Side-chain changes in a minibinder against YvoA

Our target was the HTH-type transcriptional repressor YvoA.

The target sequence: MIEASKINRNLKVPYYYQLYESIIENIENNILVEGDKLAAEMELCEQYGVSRITVRQALKELELNGFIVRERGRGTFVRRKIETHSLQKVSSIVDELRREGIKTENKILVNKAVIPEERVKKILNLNSGEQILFVKRLIFAYGGPLYITKAYLPYRITGKISTRVLRENSFTNIITDIPALKLIHSKRILEPAVPDAEILELLCLRGSAKKVIHYLQTIWTARYAQETVTLYFEEYFNPTKGKFVFEKNYE

The starting binder: MKELIEALMKLRYISFRLIKQSEDEEERELGREIFRAAKEYLRSDGEDPEARDRILELLSRLERLAGGDYALQINRIRELLAKIEEKNR

Predicted starting complex, target first:
């Protein structure tokens, strides 16, 4: 049973936020422990003296921020281990290189919020007018430029990310640390391509007779609270700097 | 108000993780400081510049202590606080 904090009707703060805070306090103080079932919406209405709309809004925010999980047909539960949302780490190429002891350096060429072109809007399944965070990152390894990553991230999911964070961290680590976000699927498409002149110049291939590079598209599908969202990456690899090996164990 | 509530929710996520789950007492105390500063900021409806500046200072300390662990949340909070300040002018 929760200890319901009194709603302060004299504050400008919405009632759903006060309920949100009260539930977090119950979790923090071990009145509600990991895996406990929350009271039904109607019971919360009675305990807090608020409308059902207020309760639903608070529960939505608690789920979005990673404090509870809804199990259809079974109710709403305190999420087991707040840190467990980061356990599903998907390897990135930078992380794999570092794991092998290869020195990498990241240079952030673009980091801005934009309205995406229609192709990207469709890939990300964005609403009209919705922005992305667009990042272009040049990765150095093996004594020179190795590959370029273009990241297309729904802005409502990531917001602004500082250039320092983008330089110091893999996208996998950044994304897996977002509360309420659970990676559920990744699709990677590797193919040869002849890139535009900018990419060739950045990879130091502009004067080269060999202009075919490895082009990798990565689509992450994730659950963000109750909805499915998409994150999208395009990567252009210098084929003269070695090869990438992808391995998978079959269970 | 939307920006204020979003910032407070992200601050609460940070303070909760630090207080409840960190094994480092300095990080736990930082979490308590963040929680208190966020409550002061809320009581002023986001209009207290001293509370805002203290939140920003505490977030900078968090970046130094925890590296990139909270980078996404910190960056979003900074953006939201800047938007609130623009509206307060």
């Amino acid at each position: 049973m929760i200890e319901a904090s009194k709603i302060n009707r004299n504050l400008k703060v919405p009632y759903y936020y006060q309920l949100y805070e009260s539930i977090i306090e119950n979790i923090e103080n071990n009145i509600l422990v990991e895996g406990d079932k929350l009271a039904a919406e109607m019971e919360l209405c009675e305990q807090y003296g608020v409308s059902r709309i207020t309760v639903r809004q608070a529960l939505k925010e608690l789920e979005l921020n990673g404090f509870i999980v809804r199990e259809r047909g079974r109710g709403t539960f305190v999420r087991r281990k707040i840190e467990t949302h980061s356990l599903q780490k998907v390897s990135s190429i930078v992380d794999e290189l570092r794991r092998e002891g290869i020195k990498t350096e990241n240079k952030i060429l673009v980091n801005k919020a934009v309205i995406p072109e229609e192709r990207v809007k469709k890939i990300l399944n964005l609403n009209s007018g919705e922005q992305i965070l667009f990042v272009k990152r040049l990765i150095f390894a093996y004594g020179g430029p190795l590959y370029i990553t273009k990241a297309y991230l729904p802005y409502r999911i990531t917001g602004k990310i500082s250039t320092r964070v983008l330089r110091e961290n893999s996208f996998t680590n950044i994304i897996t640390d977002i509360p309420a976000l659970k990676l559920i699927h990744s699709k990677r498409i590797l193919e040869p391509a002849v890139p535009d002149a900018e990419i060739l110049e950045l990879l130091c291939l502009r004067g080269s007779a060999k202009k075919v590079i490895h082009y990798l598209q990565t689509i992450w599908t994730a659950r963000y609270a109750q909805e499915t969202v998409t994150l999208y990456f395009e990567e252009y690899f210098n084929p003269t700097k070695g090869k990438f090996v992808f391995e998978k164990n079959y269970e | 108000m939307k920006e204020l509530i979003e910032a407070l929710m992200k601050l609460r996520y940070i303070s909760f993780r630090l207080i409840k789950q960190s094994e480092d007492e300095e990080e736990r105390e930082l979490g308590r400081e963040i929680f208190r500063a966020a409550k002061e900021y809320l009581r002023s409806d986001g209009e207290d510049p001293e509370a805002r500046d203290r939140i920003l200072e505490l977030l900078s300390r968090l970046e130094r202590l925890a590296g990139g662990d909270y980078a996404l949340q910190i960056n979003r909070i900074r953006e939201l606080l800047a938007k609130i300040e623009e509206k307060n002018r």

All structures here were computed rather than measured, and every verdict on binding is a prediction drawn from them.

We began in the binder's first helix with F16K, which was predicted to be severely damaging compared with the starting design. The phenylalanine had rested against target residues I24, I27, E28 and F67, a mostly greasy patch. With lysine there, the binder could not be placed reliably, so we had no new contacts to read. Most likely a flexible, charged chain was a poor substitute for the ring, even with a glutamate nearby.

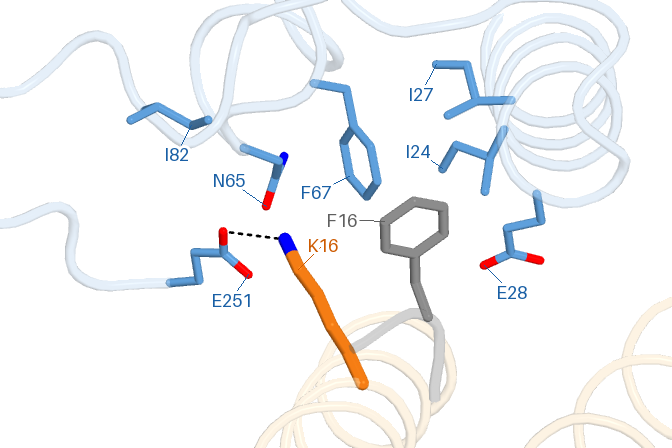
F16K is shown near target I24, I27, E28 and F67, with the old side chain gray, the new one orange and the target's residues blue. Dashes in these pictures mark polar contacts in a single prediction; the text counts only contacts that most of the models share.

Y13V, a turn earlier on that helix, was predicted to be tolerated. The tyrosine had only grazed the target's N65 and F67, whereas valine settled against both. The binder shifted, bringing its K20 against target E28 and easing its D45 away from target K12. These gains and losses apparently cancelled, and the starting design remained the running best.

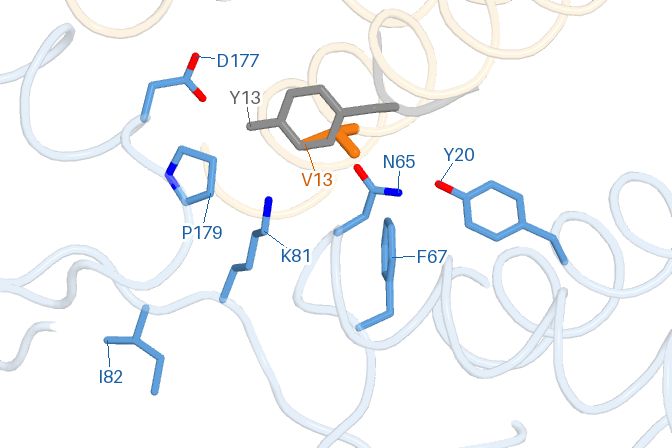
Y13V is shown with target residues including N65, F67 and P179.

For F16R, the prediction was heavy damage. As with lysine, giving up the ring that had covered the target's I24, I27 and F67 left no trustworthy model of the complex. Arginine's flat tip can stack on aromatic rings, but it is charged and costly to strip of water, which probably made it unsuitable for this patch.

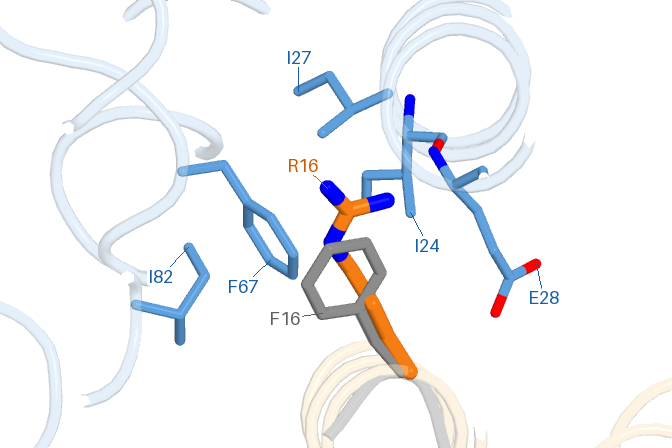
F16R is laid onto the earlier design's pose, beside target I24, I27, E28 and F67.

Near the beginning of the first helix, I5V was predicted to be neutral. Isoleucine had touched the target's P14, Y16 and Y17, and valine, a carbon smaller, kept P14 and Y17 but let go of Y16. As the binder moved, its M1 met target V13 and its K20 met target E28, perhaps making up the difference. The change was not carried forward.

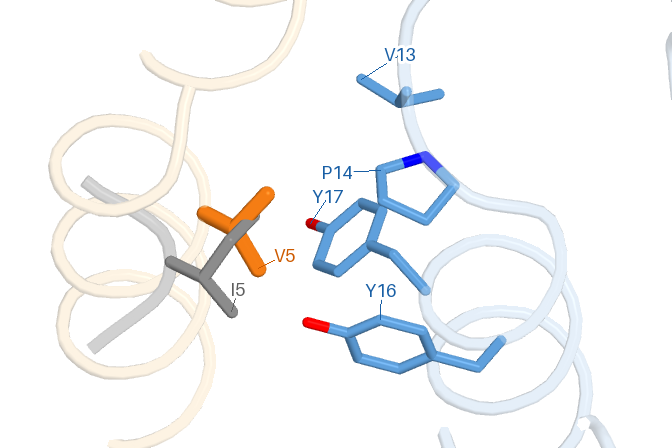
I5V appears beside target V13, P14, Y16 and Y17.

Then came M9Y, also in the first helix, and it was predicted to be highly damaging. Methionine had lain among the target's Y16, Y17, Y20 and E61, and the tyrosine variant found no dependable placement. Methionine is slender and can bend to fit between aromatic rings. A plausible reading is that a broad, rigid tyrosine could not fit the same space.

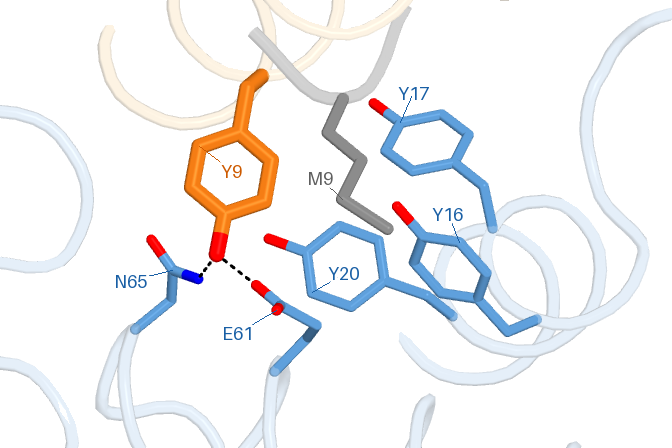
M9Y is drawn among target Y16, Y17, Y20, E61 and N65.

Over in the fourth helix, E79T was predicted to make no real difference. Neither the glutamate nor the threonine held a lasting contact with the target. The binder's position did shift, but the charge at this site seemed to matter little, and we stayed with the starting design.

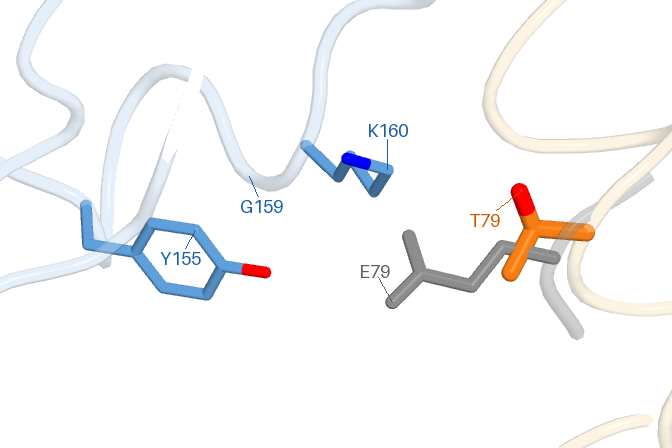
E79T is shown with target Y155, G159 and K160.

D69R, in the loop leading into the fourth helix, was predicted to be advantageous. The aspartate had had no regular partner, and the arginine merely brushed target D177. But the binder also repositioned, so that the backbone of its Y70 formed a hydrogen bond to D177, while its D45 stopped packing against target K12. Swapping a negative charge for a positive one may have let the loop approach this acidic residue, which would explain how so light a touch could help. This variant became the running best.

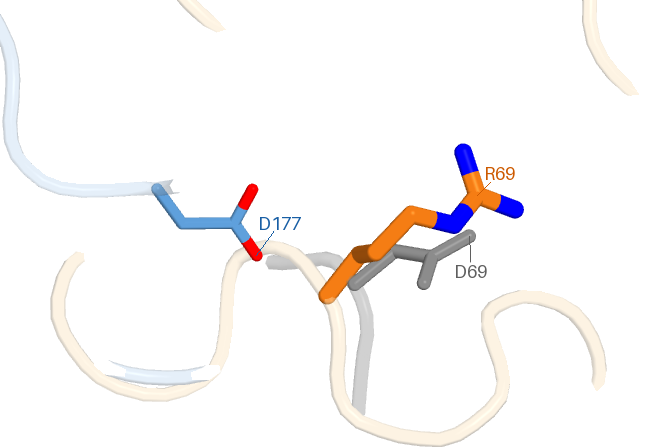
D69R appears with target D177.

On that background, F16Y in the first helix was predicted to be tolerated. The new ring still lay against the target's I27, E28 and F67, although it no longer reached I24. Unlike lysine or arginine, tyrosine preserved an uncharged aromatic face, and that was presumably enough. Its hydroxyl brought no evident benefit, so the running best kept phenylalanine.

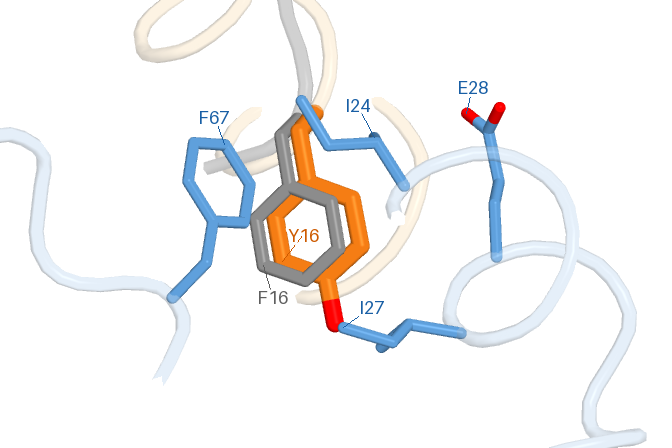
F16Y is drawn next to target I24, I27, E28 and F67.

The prediction for Y13L was that it would be damaging. In the running best, this first-helix tyrosine now rested on target P179, and leucine went to target F67 instead. The binder moved, gaining contacts from its I5 to target V13 and from its F35 and K39 to target E25. In exchange, its M9 left target Y16, and salt bridges broke from its D45 to target K12 and its E63 to target R164. Valine had been tolerated here, but that was before D69R, so the tyrosine may have become valuable only once it reached P179.

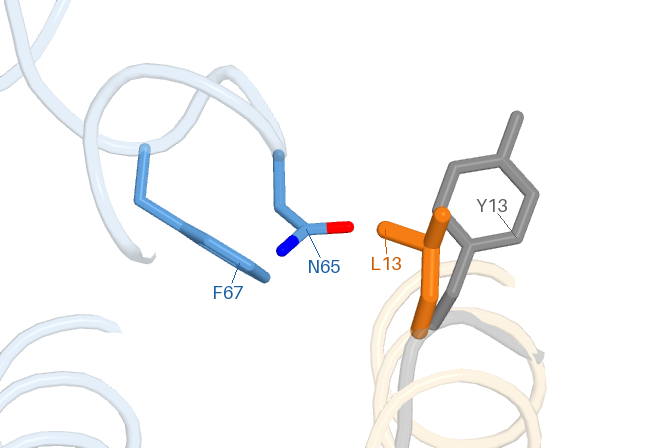
Y13L is shown near target N65 and F67, with the old binder laid onto the new pose.

In the second helix, L42W was predicted to be damaging. Leucine had sat against target V13, while tryptophan spread over the target's L11, Y17, Q18 and E21. The binder shifted, with its M1 reaching target V13 and P14 and its F35 reaching target E25. Along the first helix, however, binder M9, Y13 and F16 came away from target Y16, P179 and E28, respectively. The bulky ring seems to have won its own contacts at the expense of better ones elsewhere, and the leucine stayed.

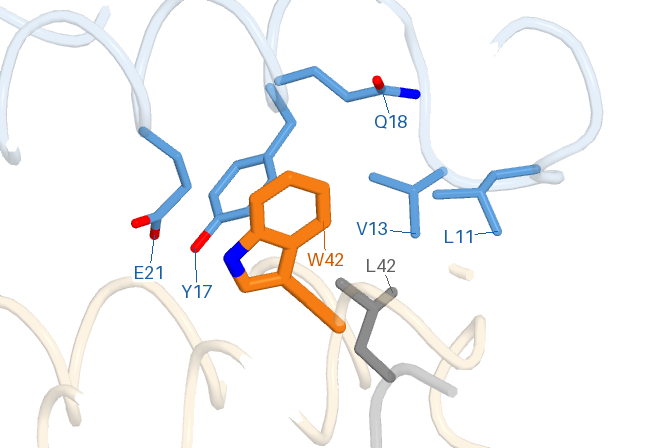
L42W appears among target L11, V13, Y17, Q18 and E21.

Back in the first helix, F16L came out as damaging in the prediction, though less so than lysine or arginine had been. Leucine held on to the target's I24, E28 and F67 but missed I27. Binder M1 picked up target V13 and P14, and binder K20 hydrogen-bonded to the backbone of target I27. Meanwhile binder M9 lost target Y16, and binder R12 and D45 lost their salt bridges to target E28 and K12. Being greasy was apparently only part of the job, with an aromatic ring covering this patch better.

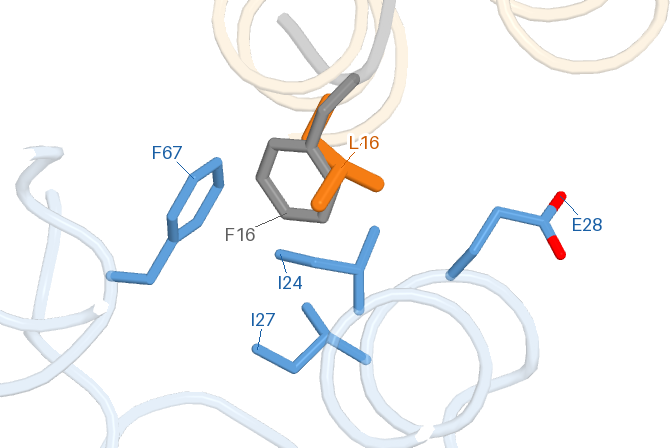
F16L is shown beside target I24, I27, E28 and F67.

Y13I, on the same helix, was predicted to be damaging. Isoleucine traded the tyrosine's contact with target P179 for N65 and F67. In the shifted complex, binder D45 packed against target K12 again, but binder M9 left target Y16, the bridge from binder E63 to target R164 broke, and binder Y70 lost its hydrogen bond to target D177. Together with the leucine result, this suggested that the tyrosine helped hold the arrangement that came with D69R.

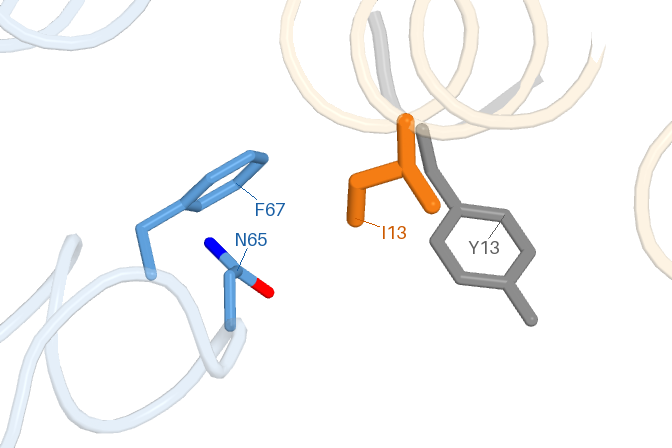
Y13I is drawn with target N65 and F67, the old binder overlaid on the new pose.

In the loop after the second helix, D45M was predicted to be advantageous. The aspartate had formed a salt bridge with target K12, and methionine lay against that same lysine instead. Remember that lysine has a long hydrocarbon stem beneath its charge. Covering that stem may have been worth more than an ion pair competing with water. The running best now carried D45M/D69R.

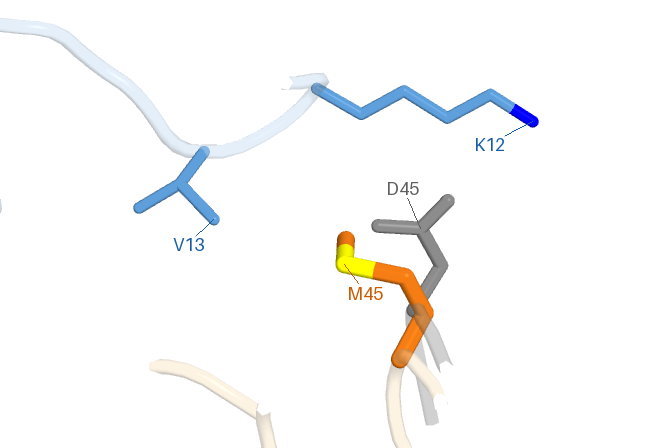
D45M appears beside target K12 and V13.

With F16E in the first helix, the predicted damage was severe. The ring had been lying on the target's I27, E28 and F67, and the glutamate variant yielded no credible bound arrangement. It probably both uncovered the nonpolar surface and repelled target E28. Charges of either sign had now fared very badly at this position.

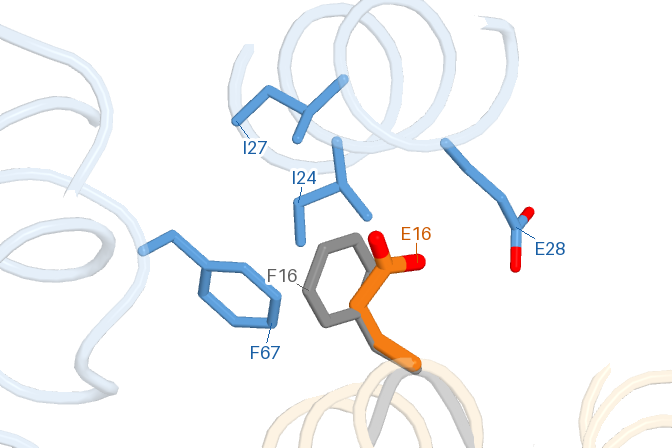
F16E is overlaid on the earlier design's pose, with target I24, I27, E28 and F67.

F35K, a change in the second helix, was predicted to be advantageous. This phenylalanine had made no persistent contact, whereas lysine formed salt bridges with the target's E25 and E28, and binder R12 gained a bridge to E25 as well. The same substitution had been very costly at binder position 16. Here it seems to have replaced an idle ring with a charge that complemented an acidic stretch of the target, and it joined the running best.

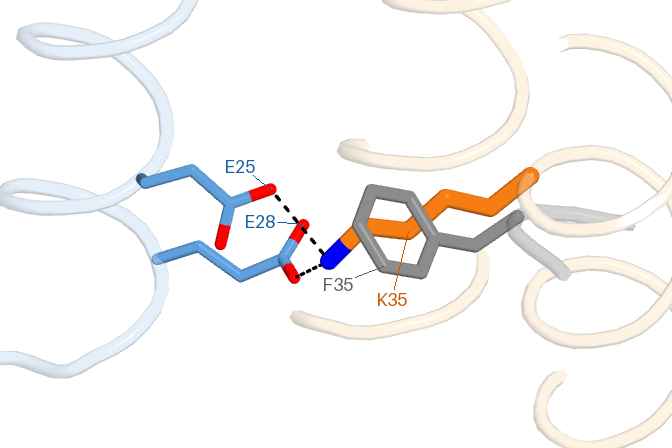
F35K is shown with target E25 and E28.

In the fourth helix, Q73M was predicted to be tolerated, without a gain. Glutamine had hydrogen-bonded to the backbone of target D177, and methionine leaned on target P179 instead. It looked like an even exchange of a polar contact for a nonpolar one, and the glutamine was retained.

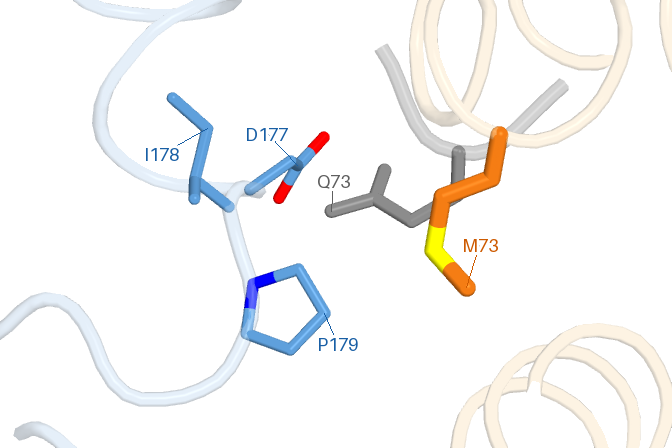
Q73M is drawn near target D177, I178 and P179.

So the best design overall was F35K/D45M/D69R, which was predicted to bind far better than the starting design.

Its sequence: MKELIEALMKLRYISFRLIKQSEDEEERELGREIKRAAKEYLRSMGEDPEARDRILELLSRLERLAGGRYALQINRIRELLAKIEEKNR

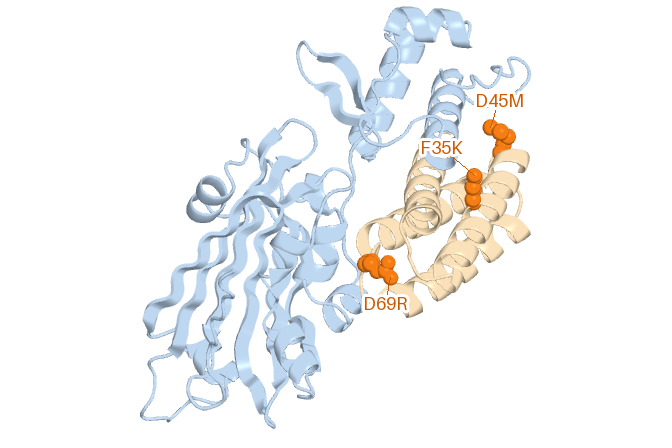
The whole final complex is shown with the target pale blue, the binder pale orange and the side chains of F35K/D45M/D69R as orange spheres.

What, then, did this target want from a binder? The predictions favored a first helix with well-fitted nonpolar side chains. That meant an aromatic ring at position 16 against target I27 and F67, a flexible methionine at 9 among the target's tyrosines, and isoleucine or valine at 5. Once D69R was present, they also preferred tyrosine at 13, against target P179, to leucine or isoleucine.

Around that core, they favored positive charge facing the target's acidic residues, with binder R12 and K35 toward the stretch of E21, E25 and E28, and binder R69 near D177. At binder position 45, methionine against target K12 did better than a salt bridge, while positions 73 and 79 were indifferent to the changes tried. What the predictions advised against was, above all, a charge at binder position 16 or a tyrosine at 9, and to a lesser degree leucine at 16 or a bulky tryptophan at 42.